Mutating a minibinder against a bacterial protein tyrosine phosphatase

The target, a bacterial protein tyrosine phosphatase: MELTAPYDNPYQGDTARVLFVCSVGLLRSPTAAAYFSGQGYNTRSCGSSVGMALIPISANLIEWAHQIVFMRYENKRETLALFQESDTVRDAIERKSVVFGIEDDFNYMQPELISELESCKHKLISVSRS

The starting binder: QKLSEKEIEELVKEARKLFEKILEAGDEEFAQYLHEAIIEALGYNSASEFRKELKYYLEYGEEYLKRQ

Predicted starting complex, target first:
Amino acid sequence: MELTAPYDNPYQGDTARVLFVCSVGLLRSPTAAAYFSGQGYNTRSCGSSVGMALIPISANLIEWAHQIVFMRYENKRETLALFQESDTVRDAIERKSVVFGIEDDFNYMQPELISELESCKHKLISVSRS
Amino acid sequence: QKLSEKEIEELVKEARKLFEKILEAGDEEFAQYLHEAIIEALGYNSASEFRKELKYYLEYGEEYLKRQ
């Protein structure tokens, strides 16, 4: 039996909430979410191809996030197109987002993908927002 | 024996229907948990092991929804 020591409290109000977005949400954005969660971020993942993704990007996820990370610029363009009818959501995407520029040719948790993610770490907001 | 990308896409099609239900119920936290569990299962070396794990998580998710 695994008795877990005290949990980190992920809902302390200053923990950065970061949403990672790739095309279908199966490989790159879950890898990013897992990797940076291990560094103290409160992370979620999703996909910008809403017909293919298990968890498509949504207004709720955009609102939840302090920062939105798109793996490629195409993911940001697809997301902006989804919210053509909401200037408020589009403004939030522009204000909250960065693009890592990581190509769609890596497997889940592949070491080369981890290296690419680490090289982009400087683009993330601080783990503690206060 | 690893699954091809096309085989993975076919296997997760049914998962999309379940995820749609979970998200329509507004339960983003459970959706993120189940998503992570399925992705971790995909990292196994065996196609037959992934198929078994996926079936388990889909049944688990359906049972979860019945209790909401």

All structures and binding outcomes here are computed predictions, not measurements.

1. How does the binder fare with E9A/A31S/I39V, given that E9 and A31 graze target M52 and I55, respectively, and I39 rests against target L26, P30 and Y108? It ranks far worse than its parent, the starting design. No reliable pose emerges, and no single mutation can be blamed.

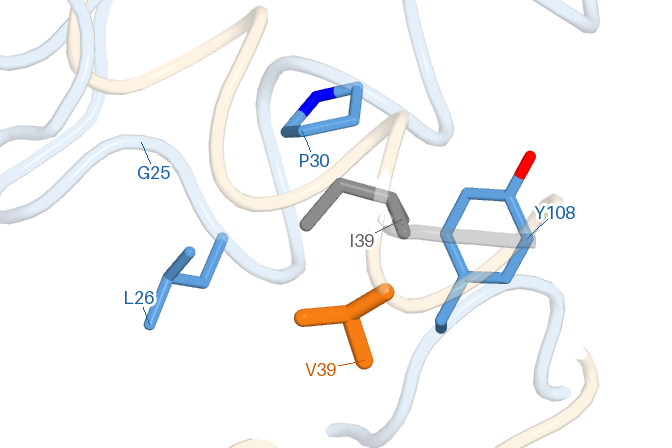
I39V overlaid on the parent's pose, with the old side chain gray, the new one orange, and target G25, L26, P30 and Y108 blue. Dashes in these pictures mark polar contacts in a single prediction; the text follows the consensus of the predictions, so the two can differ.

2. Binder I8, on helix 1, brushes target L26, while E28, on helix 2, lies against target R44 and L61. What does I8E/E28I do? It is predicted to impair binding severely, leaving the pose uncertain. Losing the acid beside target R44 may contribute, as may charging a nonpolar position.

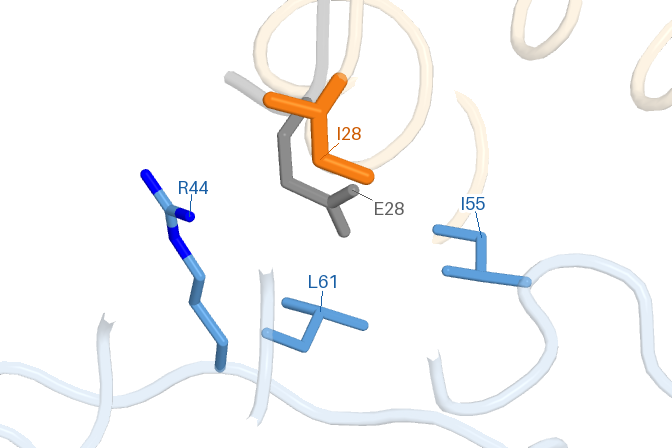
E28I with target R44, I55 and L61.

3. What follows from I39E/E40Y, where both old residues touch target Y108 and I39 also meets target L26 and P30? The candidate ranks worse. In a shifted pose, E39 keeps target P30 and hydrogen-bonds to target S45, while Y40 only skims target S37. Giving up their contacts with the leucine and tyrosine probably outweighs the new bond.

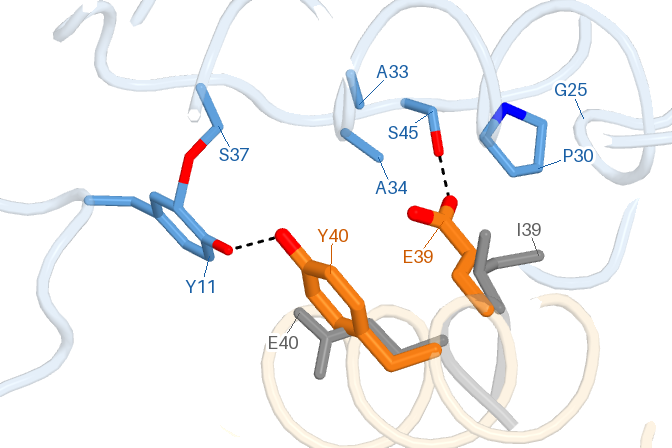
I39E/E40Y, with the parent overlaid on the new pose, near target Y11, G25, P30, A33, A34, S37 and S45.

4. Binder E9 grazes target M52, Q32 meets target R44 and hydrogen-bonds to the S45 backbone, and H35 hydrogen-bonds to target G25 and S45 while covering L54 and I55. How does E9K/Q32E/H35Q compare? It is predicted to be harmful. K9 contacts target M52, E32 forms a salt bridge with target R44, and Q35 bonds to the target I55 backbone. However, the pose moves, separating R16 from target L54 and E28 from target R44 and L61, which may cost more than is gained.

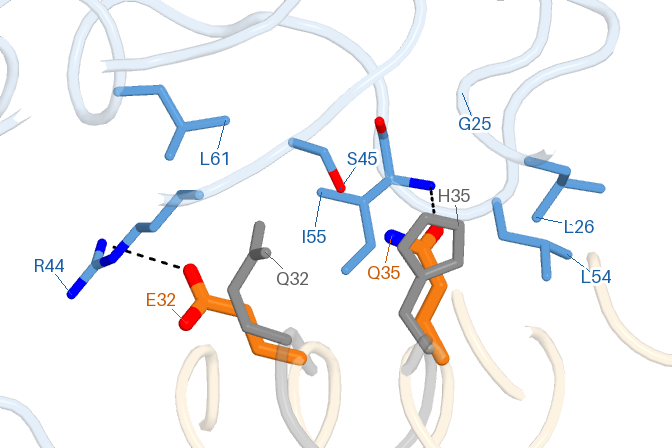
Q32E/H35Q with target G25, L26, R44, S45, L54, I55 and L61.

5. What happens with A31M/Q32N, replacing a light touch on target I55 and the glutamine that reaches target R44 and S45? The candidate ranks much worse and cannot be placed reliably. Methionine may crowd the interface, or asparagine may be too short to keep the hydrogen bond.

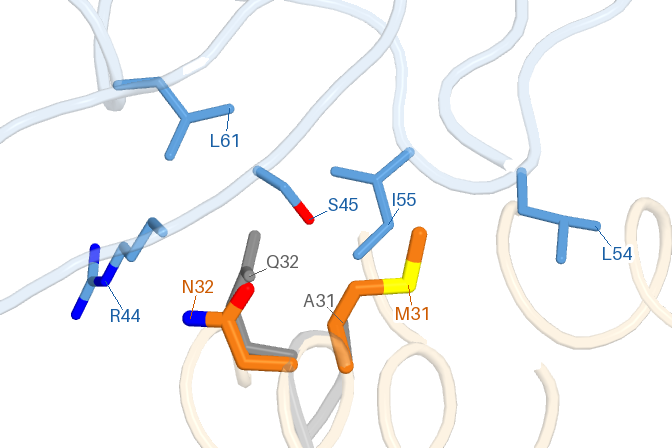
A31M/Q32N overlaid on the parent's pose, with target R44, S45, L54, I55 and L61.

6. Binder F19 lies on target L54 and I55, and I39 on target L26, P30 and Y108. Where does F19L/I39D rank? Far worse than the parent, with no dependable pose. A smaller side chain on one hydrophobic patch and a charge on the other could both be responsible.

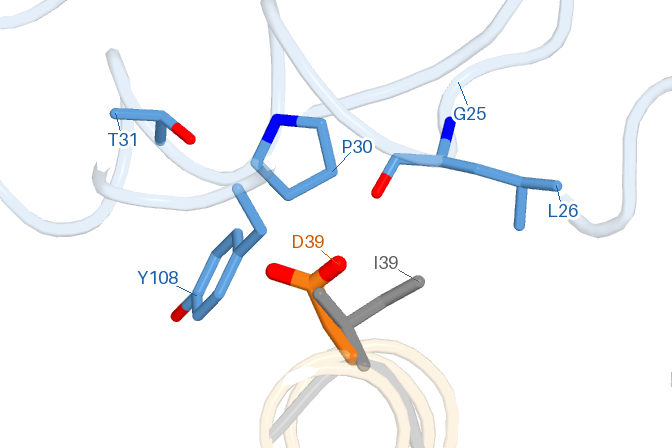
I39D overlaid on the parent's pose, with target G25, L26, P30, T31 and Y108.

7. What does E28L do alone, at the position touching target R44 and L61? It is predicted to impair binding. L28 keeps only target L61, while Q32 loses its bond to target S45 and E40 leaves target Y108. Binder E5 also settles against target L27, close to the like-charged target D104. Glutamate at 28 probably suits the neighboring arginine better than a hydrocarbon does.

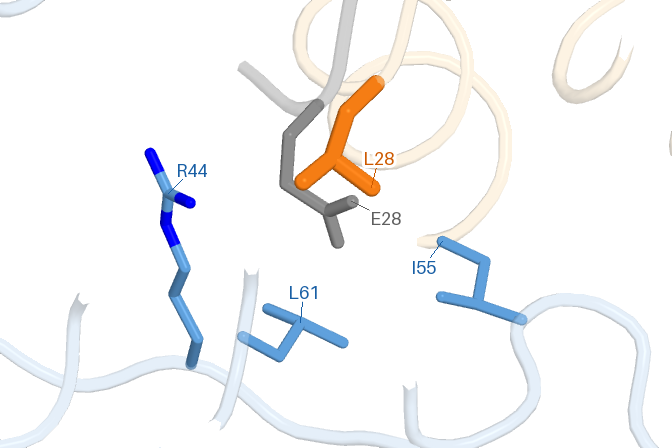
E28L with target R44, I55 and L61.

8. Binder H35 combines hydrogen bonds to target G25 and S45 with packing against target L54 and I55. What is the effect of H35V? It is predicted to be very harmful, and no trustworthy pose remains. Short, branched valine may fill this space too poorly to make up for the missing bonds.

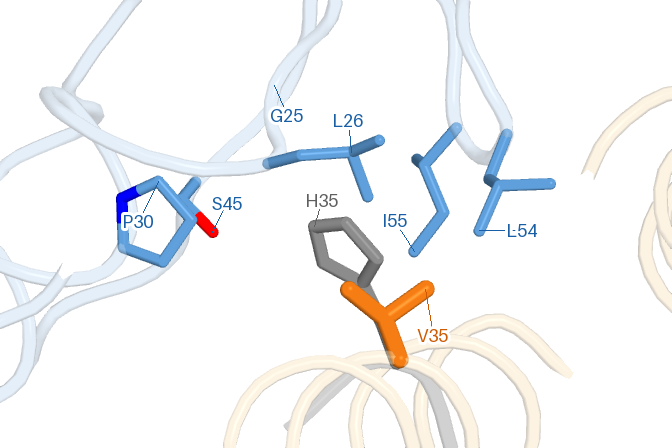
H35V with target G25, L26, P30, S45, L54 and I55.

9. Neither binder E5 nor E36 has a steady target contact, so how does E5K/E36Q fare? It ranks better and becomes the parent. K5 just reaches target D104, and Q36 hydrogen-bonds to target Y108. A positive charge near aspartate and an amide that can donate hydrogen bonds are both plausible gains, though their shares are unknown.

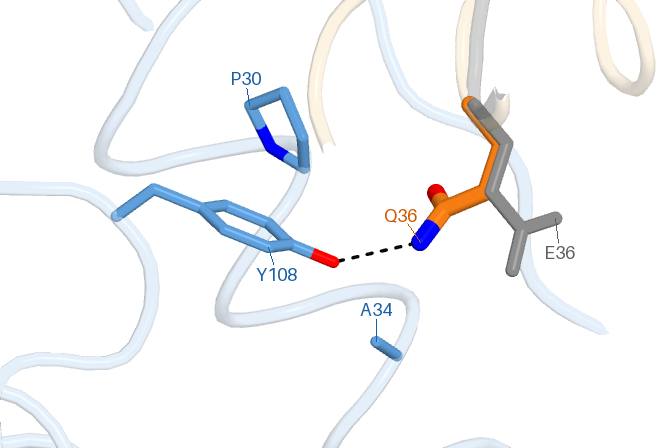
E36Q with target P30, A34 and Y108.

10. What comes of E9I, where the glutamate lightly touches target M52? The mutation is predicted to impair binding greatly. The binder shifts, and I9 finds no lasting partner. R16 loses target L54, although E40 bonds to target Y108 and F50 and R51 meet target L26. The altered placement may be the problem, more than isoleucine's local fit.

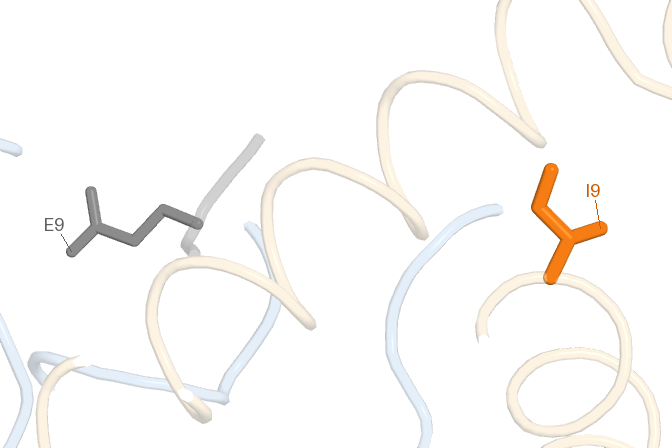
E9I, with the parent overlaid on the new pose and no target residue near enough to draw.

11. And E9I/I39V/G43S, where E9 grazes target M52, I39 contacts target L26, P30 and Y108, and G43 has no steady partner? This combination is predicted to improve binding and becomes the parent. I9 nestles against target V24 and M52, V39 keeps all of isoleucine's partners, and S43 meets target Y108. Since E9I ranks far worse alone, its value seems to depend on the accompanying helix 2 mutations.

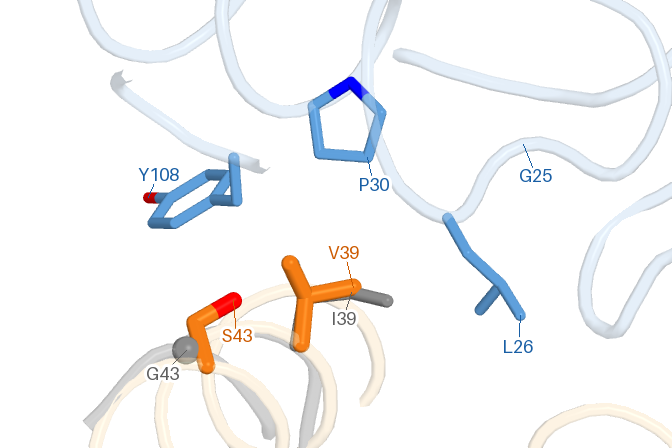
I39V/G43S with target G25, L26, P30 and Y108.

12. Binder A15 brushes target L54, and Y44, in a loop, leans on target Y108. How does A15W/Y44V rank? Worse than the parent. W15 still only brushes target L54, R16 loses that same leucine, and V44 makes no regular contact. The tryptophan apparently adds nothing to offset the lost packing.

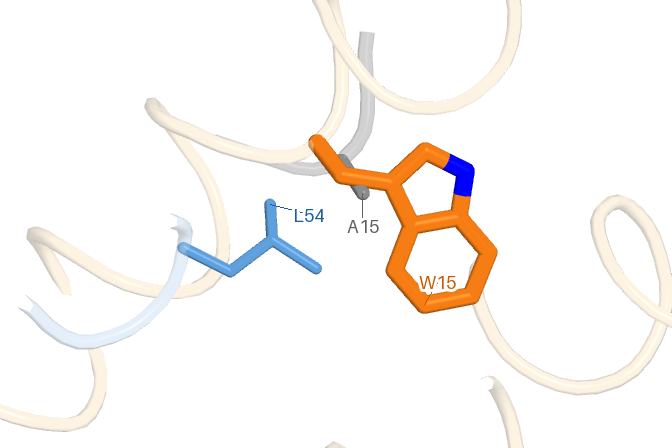
A15W with target L54.

13. What does I9K do at the position resting on target V24 and M52? It is predicted to be harmless, ranking about level, and the parent keeps I9. K9 retains only target M52, perhaps because the hydrocarbon stretch of lysine can partly stand in for isoleucine.

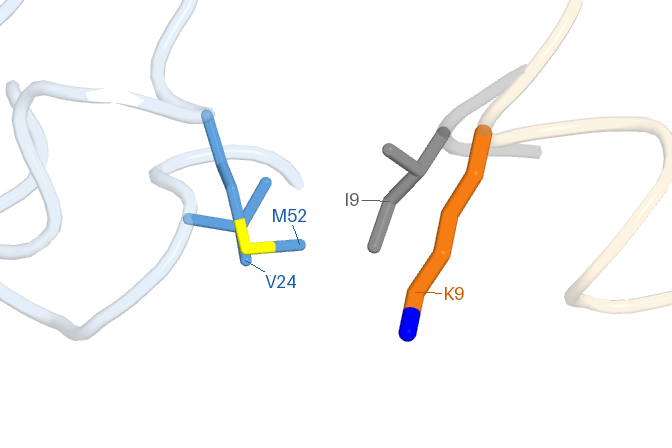
I9K with target V24 and M52.

14. Binder K2 has no steady contact, A31 skims target I55, and Q36 hydrogen-bonds to target Y108. What about K2R/A31G/Q36E? The set is predicted to be harmful. The new residues make only glancing contacts: R2 with target N107 and Y108, G31 with target I55, and E36 with target T43. E29 gains target Y7, but E28 leaves target R44 and L61. The lost hydrogen bond, or glycine loosening helix 2, could explain the decline.

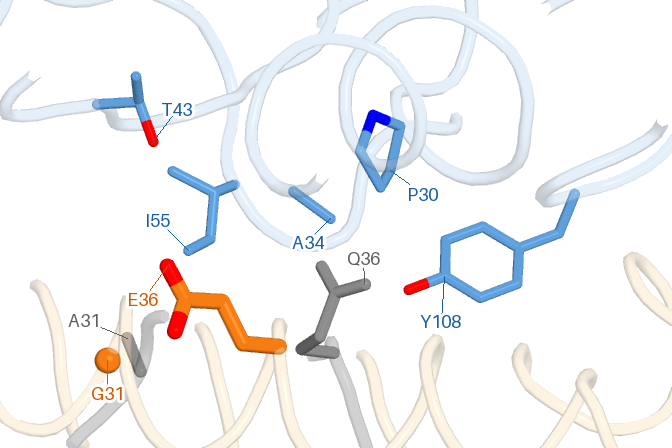
A31G/Q36E with target P30, A34, T43, I55 and Y108.

15. How does L23Q/Q36E/V39I fare, when L23 contacts target I55, Q36 bonds to target Y108, and V39 covers target L26, P30 and Y108? It ranks far worse. I39 keeps valine's partners, but Q23 merely grazes target L54, I55 and P56, and E36 has no stable contact. That points toward positions 23 and 36 without isolating either.

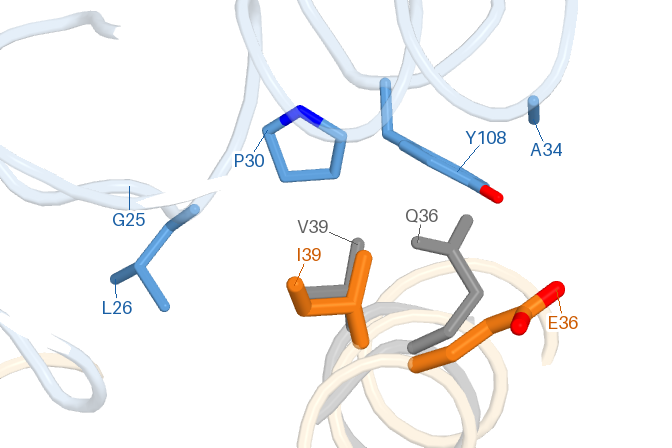
Q36E/V39I with target G25, L26, P30, A34 and Y108.

16. What is the result of E28W, placing a large ring where glutamate meets target R44 and L61? The swap is predicted to impair binding. W28 lies against target N60 and L61, and binder L42 replaces S43 against target Y108. As with leucine here, losing the arginine contact is a likely cost.

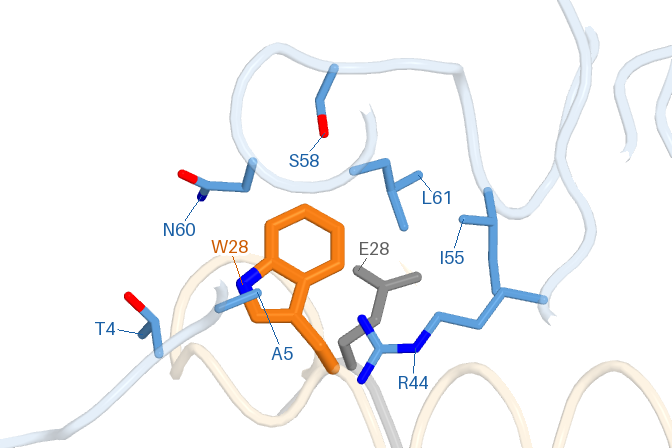
E28W with target T4, A5, R44, I55, S58, N60 and L61.

17. In the current parent, K5 forms a salt bridge with target D104, and R16 bonds to the target G51 backbone while lying across M52 and L54. Where does K5H/R16L rank? Much worse, without a credible pose. Mostly neutral histidine is a poor salt-bridge partner and leucine's side chain cannot hydrogen-bond, so helix 1 may lose its hold at either site.

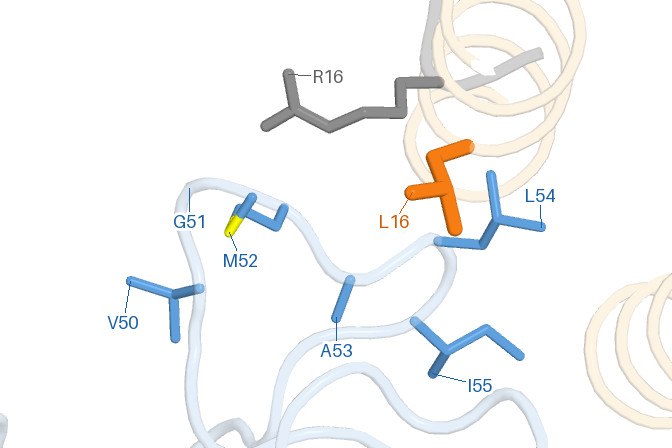
R16L overlaid on the parent's pose, with target V50, G51, M52, A53, L54 and I55.

18. Binder E29 forms a salt bridge with target R44. What does E29Q change? The ranking is about the same, and the parent stays. Q29 rests on target P6, while R16 loses target M52. This salt bridge appears dispensable, possibly because binder E28 remains beside the arginine.

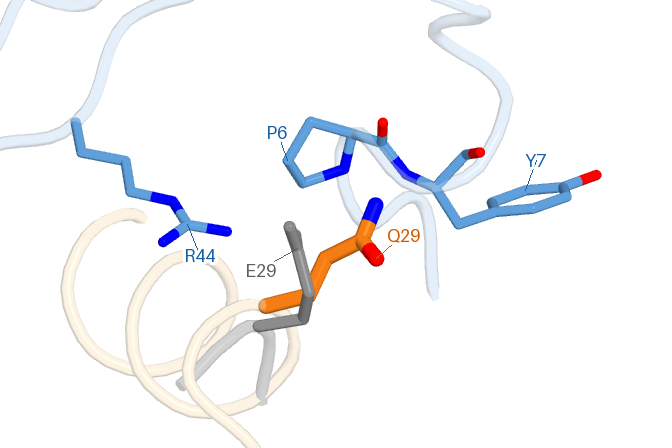
E29Q with target P6, Y7 and R44.

19. How does H35L compare, replacing the histidine that hydrogen-bonds to target G25 and S45 and covers target L54 and I55? It is predicted to be helpful and is kept. L35 gives up the bonds but fits against target P30, L54 and I55, and A31 closes in on target I55. Leucine, longer than valine and less polar than glutamine or histidine, probably suits this hydrophobic space better.

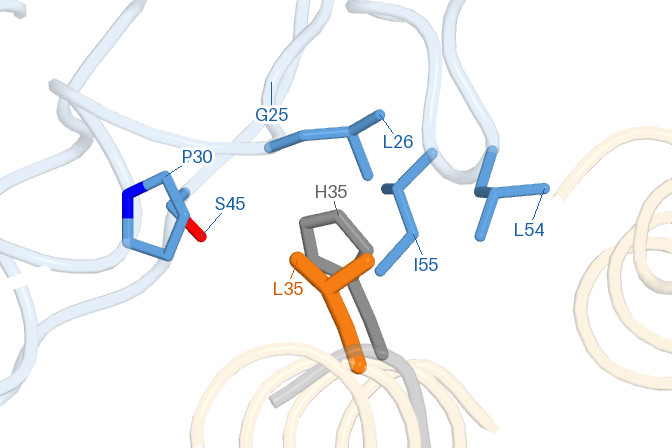
H35L with target G25, L26, P30, S45, L54 and I55.

The best design is candidate 19, which carries E5K/E9I/H35L/E36Q/I39V/G43S. It ranks far better than the start, and its interface is predicted with confidence.

Its sequence: QKLSKKEIIELVKEARKLFEKILEAGDEEFAQYLLQAIVEALSYNSASEFRKELKYYLEYGEEYLKRQ

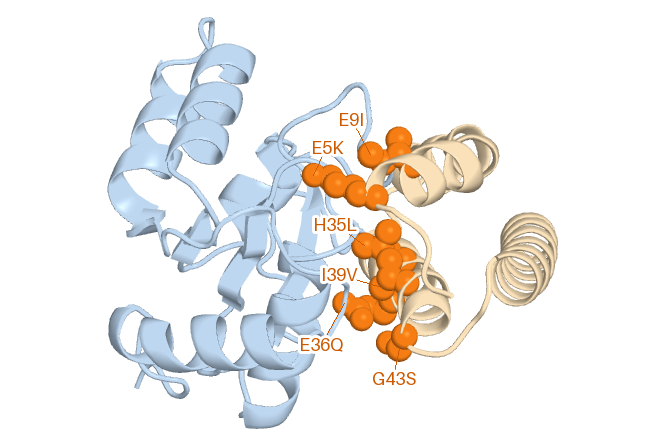
The final complex, with the target pale blue, the binder pale orange, and side chains that differ from the start as orange spheres.

The predictions favor a binder that covers two largely hydrophobic patches. Binder F19, L23, a small A31 and L35 gather over target L54 and I55, supported by V12 and A15. Leucine is the best residue tried at 35. Target L26, P30 and Y108 take a branched nonpolar residue at binder position 39, with L42 also against the tyrosine. Binder position 9, beside target M52, accepts isoleucine or lysine when V39 and S43 are present.

Around these patches, the favored designs keep polar partners: K5 for target D104, R16 for the target G51 backbone, E28 beside target R44, Q32 for the target S45 backbone, and Q36 and E40 for target Y108. Of these, only E28 is tested alone.

The predictions argue against hydrophobic replacements at 28, valine at 35, and E9I on its own. Less directly, since the evidence comes from combined mutations, they also disfavor acids at 36 and 39.